# Side-chain requirements of an antibody Fv against a gp6-like connector protein

The surface covered by the binder in this study comprised a helical face rich in acidic side chains and an adjoining set of loops, including the N-terminus. It belonged to a phage gp6-like head-tail connector protein from Spartinivicinus. The binder was an antibody Fv, whose heavy chain (HC) and light chain (LC) were each numbered sequentially. All structures and effects on binding were computed by a predictive model, and none was measured.

Target sequence: MLELNLVKKHLNIDEEITEDDAYVQVLIEAAIANFESTTQRPLVQDNPTDIAVVITREIEIGLLMLIGHWYNNRESVVIGGVVSELPLSTQTIWNKYRFKSL

Starting design: VH: QVQLVQSGAEVKKPGASVKVSCKAFGYNFLLYKIHWVRQAPGQGLEWVGWILPIAGITNYAQKFQGRVTMTRDTSISTAYMELSRLRSDDTAVYYCARPLWPGPTIGIWGQGTMVTVSS VL: DIQMTQSPSSVSASVGDRVTIACRASESIGFRVNWYQQRPGKAPQLLIYALSVLHSGVPSRFSGSGSGTDFTLTINSLQPEDFATYYCQQYKNNLYTFGGGTKLEIK

Predicted complex (target, then binder):
């Protein structure tokens, strides 16, 4: 799973700068929840199932881009609350993991 | 090695308050929710709430709204649960617990703290 | 808060038996269910998370299944160490609810 300091590096925030750490941690949890609600699949560390998706480098990039989008736009994110539109790059990645209804 | 160590047993009278502590070892305390779960003697598990230490954000089960307060001291990596206006049916073992990773899956438990409420 | 109704409250079984334990949520929770095992005098231990994912070190005789509101824990070929109390637990919307528990006793 994404660690706070890895995400801060993606956001160009030095490790010593801690003013936004609580906000970034909320964004990390919200991004994971966004994947899970969009795909209807749990995101897990290992041991995939018919529905559970192991976090891959591609999914990590999608999460980082979504967090970057929210952080740079300074949007309000509440666990289980309102979220903005997905960036097109994140949407493309999430769509690969959605179950297809035909 | 990740470990949660709780304060010792408490005996309280009805109407009093109790504050149980949970000290974290071996990991970054700020990044993992601390859950509180209780179990009355011979009964099932009951979730009380969680706190996210980095933000101080809490979420409580509806049953405990207005009686429970969860706090933390980040300088000593310690979470607290305070339950007020105690009743005899608050007699239980109180566990603190942490997720396996930042997320919803509780997997690491403290040893439990017995709280006895009797006159 | 979402209710979790667990059944049966107790079951007697023999080593080698297959046992199923059911949980029902008061509203759809999707895959958001975990299962815990608790031995007498011990803290609970995670068995299964996210509906069906076995926690590290959990034997393959344990499995989880279901969807929406109806969930099942299955133990194939019961072993002596499996006699314990089992709890389901939902985690929708950062709120958590345990089922009432199922005590599995040796016959």
């Amino acid at each position: 799973m994404l660690e706070l300091n890895l995400v801060k590096k993606h956001l160009n925030i030095d490790e010593e700068i801690t003013e936004d750490d609580a906000y970034v941690q909320v964004l990390i949890e919200a991004a994971i929840a966004n994947f899970e609600s969009t795909t209807q699949r749990p995101l897990v560390q290992d041991n995939p199932t018919d529905i559970a998706v192991v976090i891959t480098r591609e999914i990590e990039i999608g999460l980082l881009m979504l967090i970057g989008h929210w952080y740079n736009n300074r949007e309000s994110v509440v666990i289980g609350g309102v979220v903005s539109e997905l960036p097109l790059s994140t949407q493309t990645i999430w769509n690969k993991y959605r179950f297809k209804s035909l | 090695q990740v470990q949660l160590v709780q304060s010792g047993a408490e005996v309280k009278k009805p109407g009093a308050s109790v504050k149980v502590s949970c000290k974290a070892f071996g990991y970054n305390f700020l990044l993992y929710k601390i859950h509180w779960v209780r179990q009355a003697p011979g009964q099932g598990l009951e979730w009380v709430g969680w706190i996210l230490p980095i933000a101080g954000i809490t979420n409580y089960a509806q049953k405990f709204q207005g009686r429970v307060t969860m706090t933390r001291d980040t300088s000593i990596s310690t979470a607290y649960m305070e339950l007020s206006r105690l009743r005899s049916d608050d007699t239980a073992v109180y566990y603190c617990a942490r997720p396996l990773w930042p997320g919803p899956t509780i997997g690491i438990w403290g040893q439990g703290t017995m709280v006895t409420v009797s006159s | 808060d979402i209710q979790m109704t667990q059944s049966p409250s107790s079951v007697s079984a023999s080593v080698g038996d297959r046992v199923t334990i059911a949980c029902r949520a008061s509203e759809s929770i999707g895959f958001r269910v975990n299962w815990y095992q608790q031995r007498p005098g011990k803290a609970p231990q995670l068995l299964i998370y996210a509906l069906s994912v076995l926690h590290s070190g959990v034997p393959s005789r344990f499995s989880g299944s279901g969807s929406g509101t109806d969930f099942t824990l299955t133990i194939n070929s019961l072993q002596p160490e499996d006699f314990a109390t089992y709890y389901c637990q939902q985690y929708k919307n950062n709120l958590y609810t345990f089922g009432g528990g199922t005590k599995l006793e040796i016959k």

In the starting model, HC K33 formed a salt bridge with target E29, HC I54 rested on target D21, A22 and Q25, and HC W101 lay against target M1 and Q45. LC F31 and the region around CDR-L2 covered target residues between E36 and I51, while LC N94 reached target I79.

## 1. HC G to F at position 103

The first round replaced HC G103, a CDR-H3 residue with no stable target contact, with phenylalanine. The swap was strongly disfavored by the calculation. The variant could not be placed reliably on the target, possibly because the loop, as it then stood, could not accommodate a large ring.

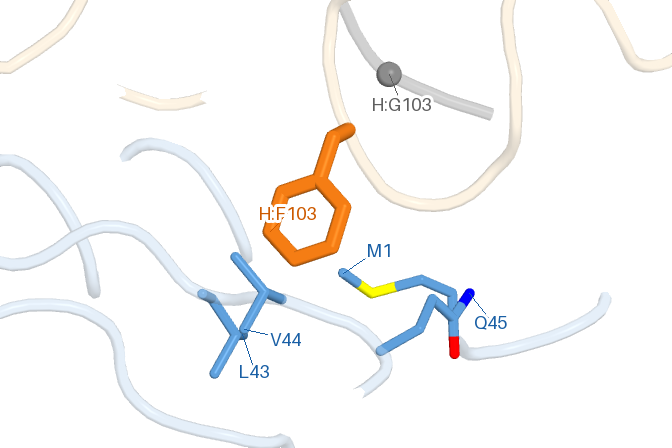
HC G to F at position 103, overlaid on the earlier pose, with the old residue in gray, the new one in orange and target M1, L43, V44 and Q45 in blue. The close-ups each come from a single predicted structure, whose polar contacts are dashed; only those that persist from model to model count as bonds in the text.

## 2. HC A to Y at position 55

HC A55 in CDR-H2, which only grazed target A22, was changed to tyrosine. The variant was a poorer predicted binder than the starting design. Its binding geometry was uncertain, but a position so near the target helix may have had little room for an aromatic side chain.

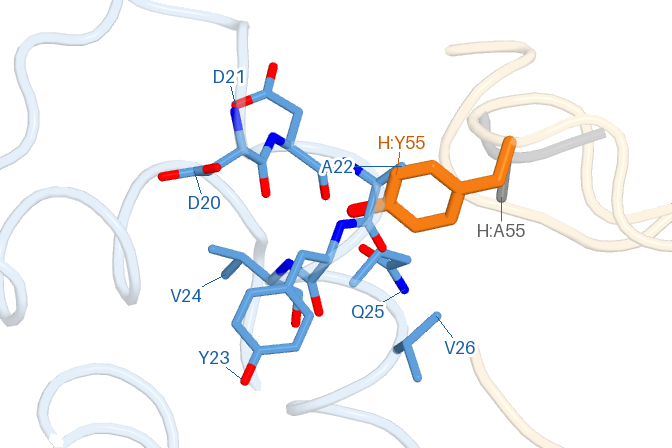
HC A to Y at position 55, overlaid on the earlier pose beside target D20 through V26.

## 3. HC W to N at position 101

Asparagine was substituted for HC W101, whose ring lay against target M1 and Q45. This was predicted to impair binding severely, and no dependable model of the complex emerged. A small polar amide probably could not replace the broad surface that the indole offered to the target loops.

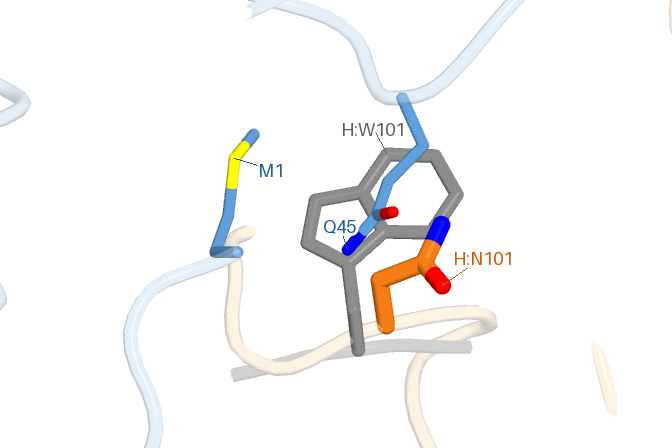
HC W to N at position 101, with target M1 and Q45.

## 4. LC F to Y at position 31

LC F31 in CDR-L1 nestled against target E36, Q40, R41 and P42, and the swap to tyrosine added a single hydroxyl. The variant was expected to be a much weaker binder, so the starting design remained the running best. No clear docking arrangement was found. The site may have lacked either the space or a hydrogen-bonding partner for the hydroxyl.

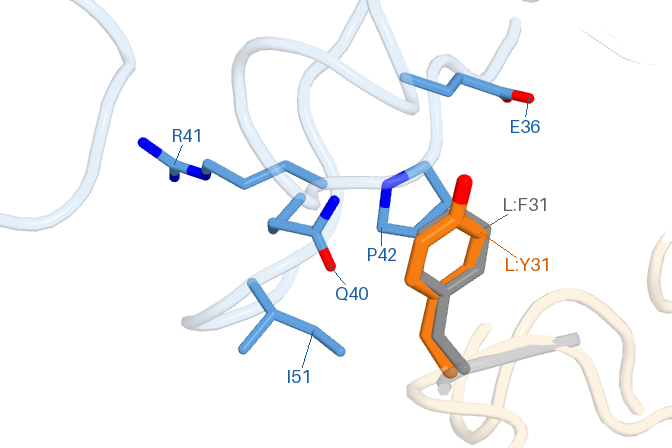
LC F to Y at position 31, with target E36, Q40, R41, P42 and I51.

## 5. LC L to V at position 54

This round shortened LC L54, a CDR-L2 residue in marginal contact with target N47, to valine. Predicted binding was essentially unchanged, and the swap was not retained. Valine brushed the same residue just as lightly, which suggested a peripheral position.

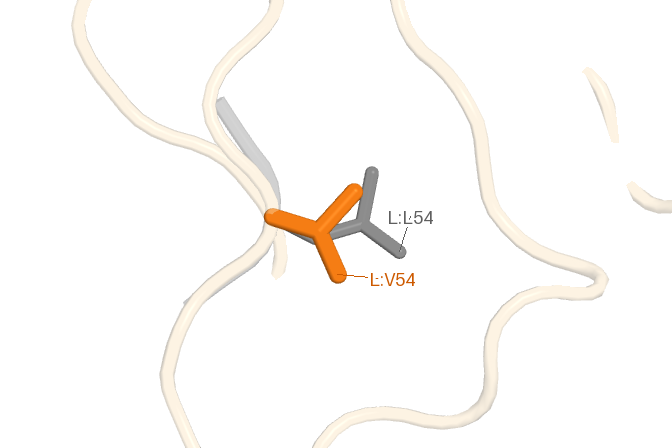
LC L to V at position 54, with no target residue near enough to be drawn.

## 6. LC S to T at position 52

LC S52, also in CDR-L2, made only glancing contact with target T49 and was replaced by threonine. The design was predicted to bind better and became the running best. LC T52 both hydrogen-bonded to target T49 and packed against it. Threonine keeps the hydroxyl of serine and adds a methyl group, which plausibly supplied surface while orienting the hydroxyl toward its partner.

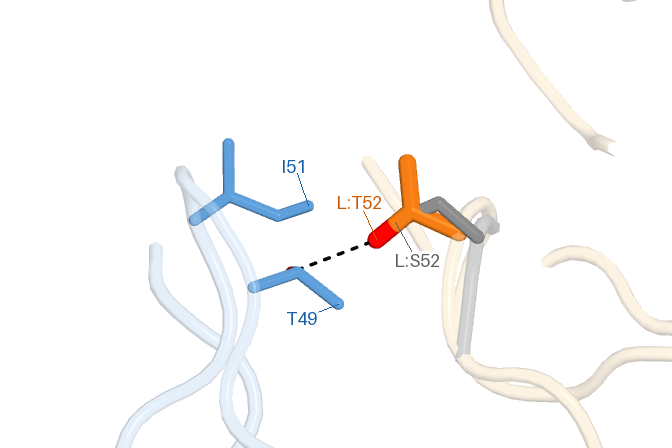
LC S to T at position 52, with target T49 and I51.

## 7. HC P to R at position 104

Arginine was introduced in place of HC P104, which had no persistent contact with the target. The calculation favored this swap, and it was carried forward. HC R104 formed a salt bridge with target E36. Its long, positively charged side chain probably suited the acidic helix, although removing proline may also have relaxed CDR-H3.

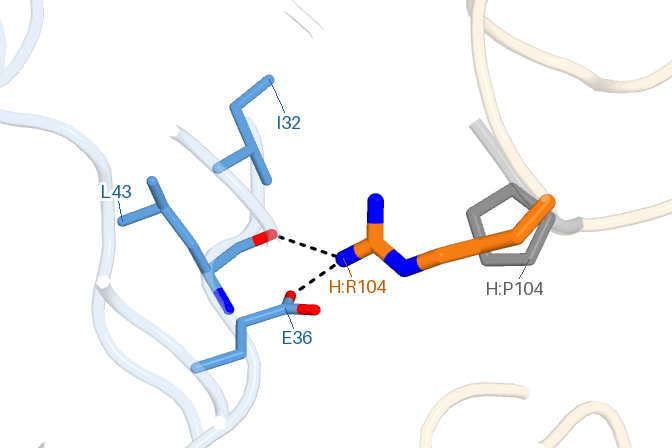
HC P to R at position 104, with target I32, E36 and L43.

## 8. HC G to F at position 103

HC G103, still without a stable contact, was again changed to phenylalanine, now alongside LC T52 and HC R104. The result was a better predicted binder and the new running best. The ring settled against target E29 and I32, and HC L31 gained a backbone hydrogen bond to target Q25.

The ring presumably helped by covering nonpolar surface on the helix. Since the same swap had been strongly disfavored in round 1, its value depended on context. The neighboring change from proline to arginine was the likelier cause, but its role was not separated from that of LC T52.

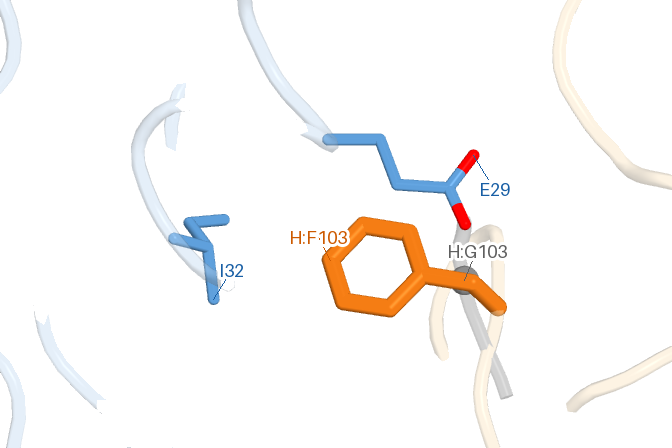
HC G to F at position 103, with target E29 and I32.

## 9. LC F to I at position 31

Isoleucine replaced LC F31, removing the ring that met target E36, Q40, R41 and P42. The variant was predicted to bind far worse than the running best, and its position on the target was unresolved. Hydrophobicity alone seemed insufficient here, perhaps because a branched chain could not reproduce a flat aromatic face.

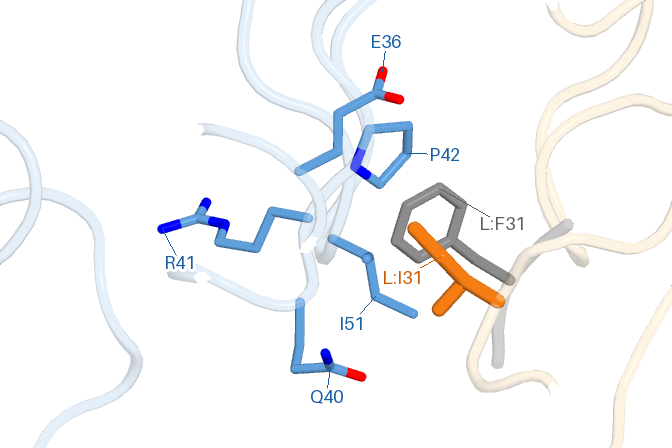
LC F to I at position 31, with target E36, Q40, R41, P42 and I51.

## 10. LC Y to Q at position 49

The framework residue LC Y49, which leaned on target V44, was exchanged for glutamine. The calculation neither favored nor disfavored the swap, and tyrosine was kept. Glutamine made no lasting contact, but LC V53 now packed against target V44 and may have compensated for the missing ring.

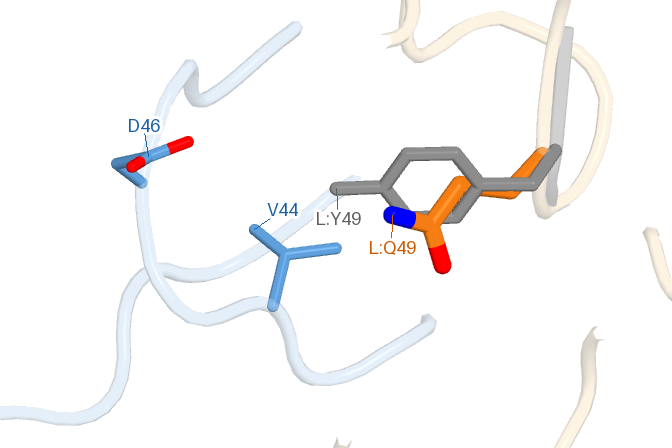
LC Y to Q at position 49, with target V44 and D46.

## 11. LC L to I at position 51

LC L51 in CDR-L2 sat against target I51 and was converted to its isomer, isoleucine. This gave a much poorer predicted binder. The new side chain still met target I51, but HC W101 lost its contact with target Q45. Branching nearer the backbone may have shifted the seating of the Fv, although the contacts did not fully explain so large an effect.

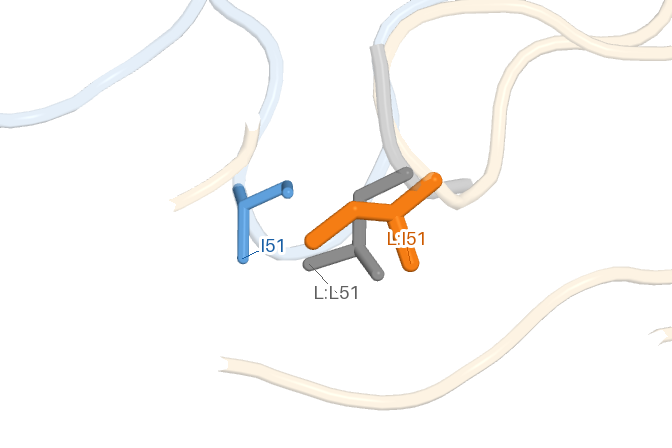
LC L to I at position 51, with target I51.

## 12. LC F to V at position 31

Valine was placed at LC position 31, where phenylalanine contacted target E36, Q40, R41 and P42. A far weaker binder was expected from this sequence, for which no trustworthy arrangement was obtained. Together with the tyrosine and isoleucine results, this suggested a site closely matched to the size, shape and nonpolar edge of phenylalanine.

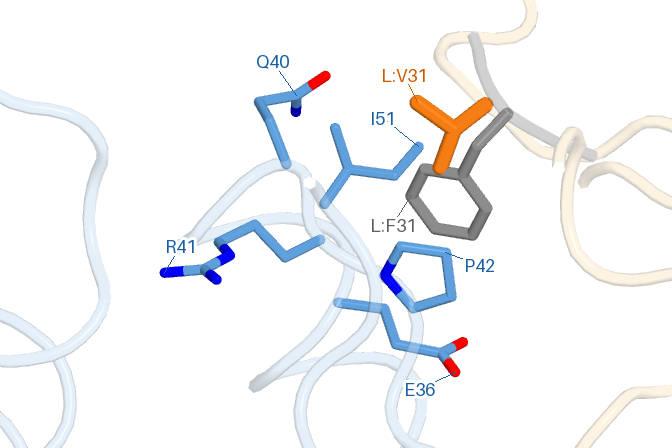
LC F to V at position 31, with target E36, Q40, R41, P42 and I51.

## 13. LC L to D at position 51

LC L51, the packing partner of target I51, was changed to aspartate. The swap was predicted to impair binding. Aspartate scarcely reached target I51, and both the HC W101 contact with target Q45 and the HC L31 hydrogen bond to target Q25 disappeared. A short, charged side chain was probably a poor partner for a hydrocarbon one. Yet nonpolar isoleucine had also been disfavored, so the shape of leucine appeared to matter.

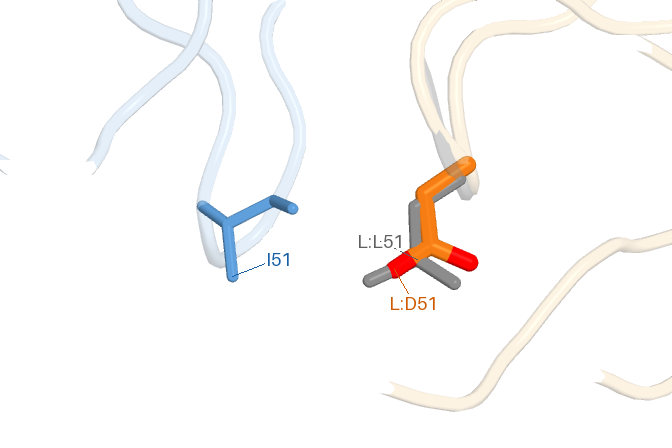
LC L to D at position 51, with target I51.

## 14. HC P to G at position 102

Glycine was substituted for HC P102, which lightly touched target M1 and Q25. The variant was predicted to bind worse and was set aside. Glycine held no steady contact, and the hydrogen bond from HC L31 to target Q25 was lost, although LC V53 gained packing against target T49. Proline may have braced the loop between HC W101 and HC F103 in a way that flexible glycine could not.

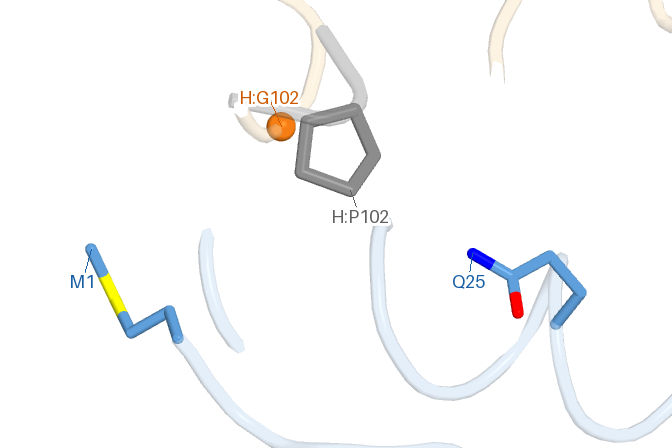
HC P to G at position 102, with target M1 and Q25.

## 15. HC P to T at position 99

HC P99, near the base of CDR-H3 and without a stable target contact, was replaced by threonine. This swap was predicted to improve binding and was retained. Threonine did not engage the target either, but HC Y32 gained a hydrogen bond to target E3. The effect was therefore probably indirect, perhaps through an adjustment of the neighboring HC loops.

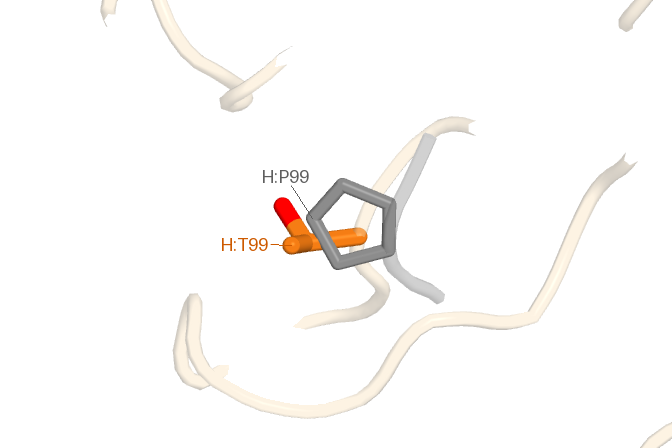
HC P to T at position 99, with no target residue near enough to be drawn.

## The final design and the preferences of the target

The design from round 15 was the best overall and was expected to be a much stronger binder than the starting Fv. It carried LC S to T at position 52, together with HC P to T at position 99, G to F at position 103 and P to R at position 104.

Final design: VH: QVQLVQSGAEVKKPGASVKVSCKAFGYNFLLYKIHWVRQAPGQGLEWVGWILPIAGITNYAQKFQGRVTMTRDTSISTAYMELSRLRSDDTAVYYCARTLWPFRTIGIWGQGTMVTVSS VL: DIQMTQSPSSVSASVGDRVTIACRASESIGFRVNWYQQRPGKAPQLLIYALTVLHSGVPSRFSGSGSGTDFTLTINSLQPEDFATYYCQQYKNNLYTFGGGTKLEIK

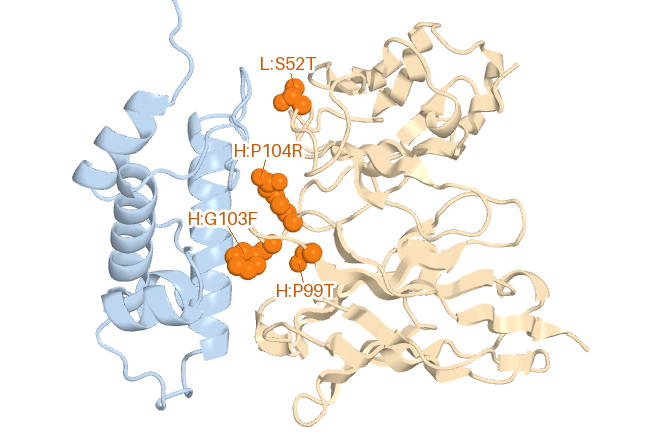
The final complex, with the target in pale blue, the binder in pale orange and side chains that differ from the start as orange spheres.

In this confidently modelled interface, the predictions favored positive charges and nonpolar packing along the helical face. HC K33 and HC R104 paired with target E29 and E36, respectively, and the arginine also hydrogen-bonded to the backbone of target L43. HC F103 covered target I28, E29 and I32, while HC I54, which was never varied, remained on target D21, A22 and Q25.

Toward the target loops, the predictions favored particular shapes. These were tryptophan at HC 101 against target M1, V44, Q45 and I55, phenylalanine at LC 31 beside target Q40 to P42, leucine at LC 51 against target I51, and threonine at LC 52 bonded to target T49. LC positions 49 and 54 each tolerated the one alternative tried.

The calculation disfavored every tested replacement of HC W101, LC F31 and LC L51, however conservative, as well as a bulky tyrosine at HC 55. Within CDR-H3, it preferred proline to glycine at position 102 but threonine to proline at position 99, and it favored phenylalanine at position 103 only in the design that already carried HC R104 and LC T52.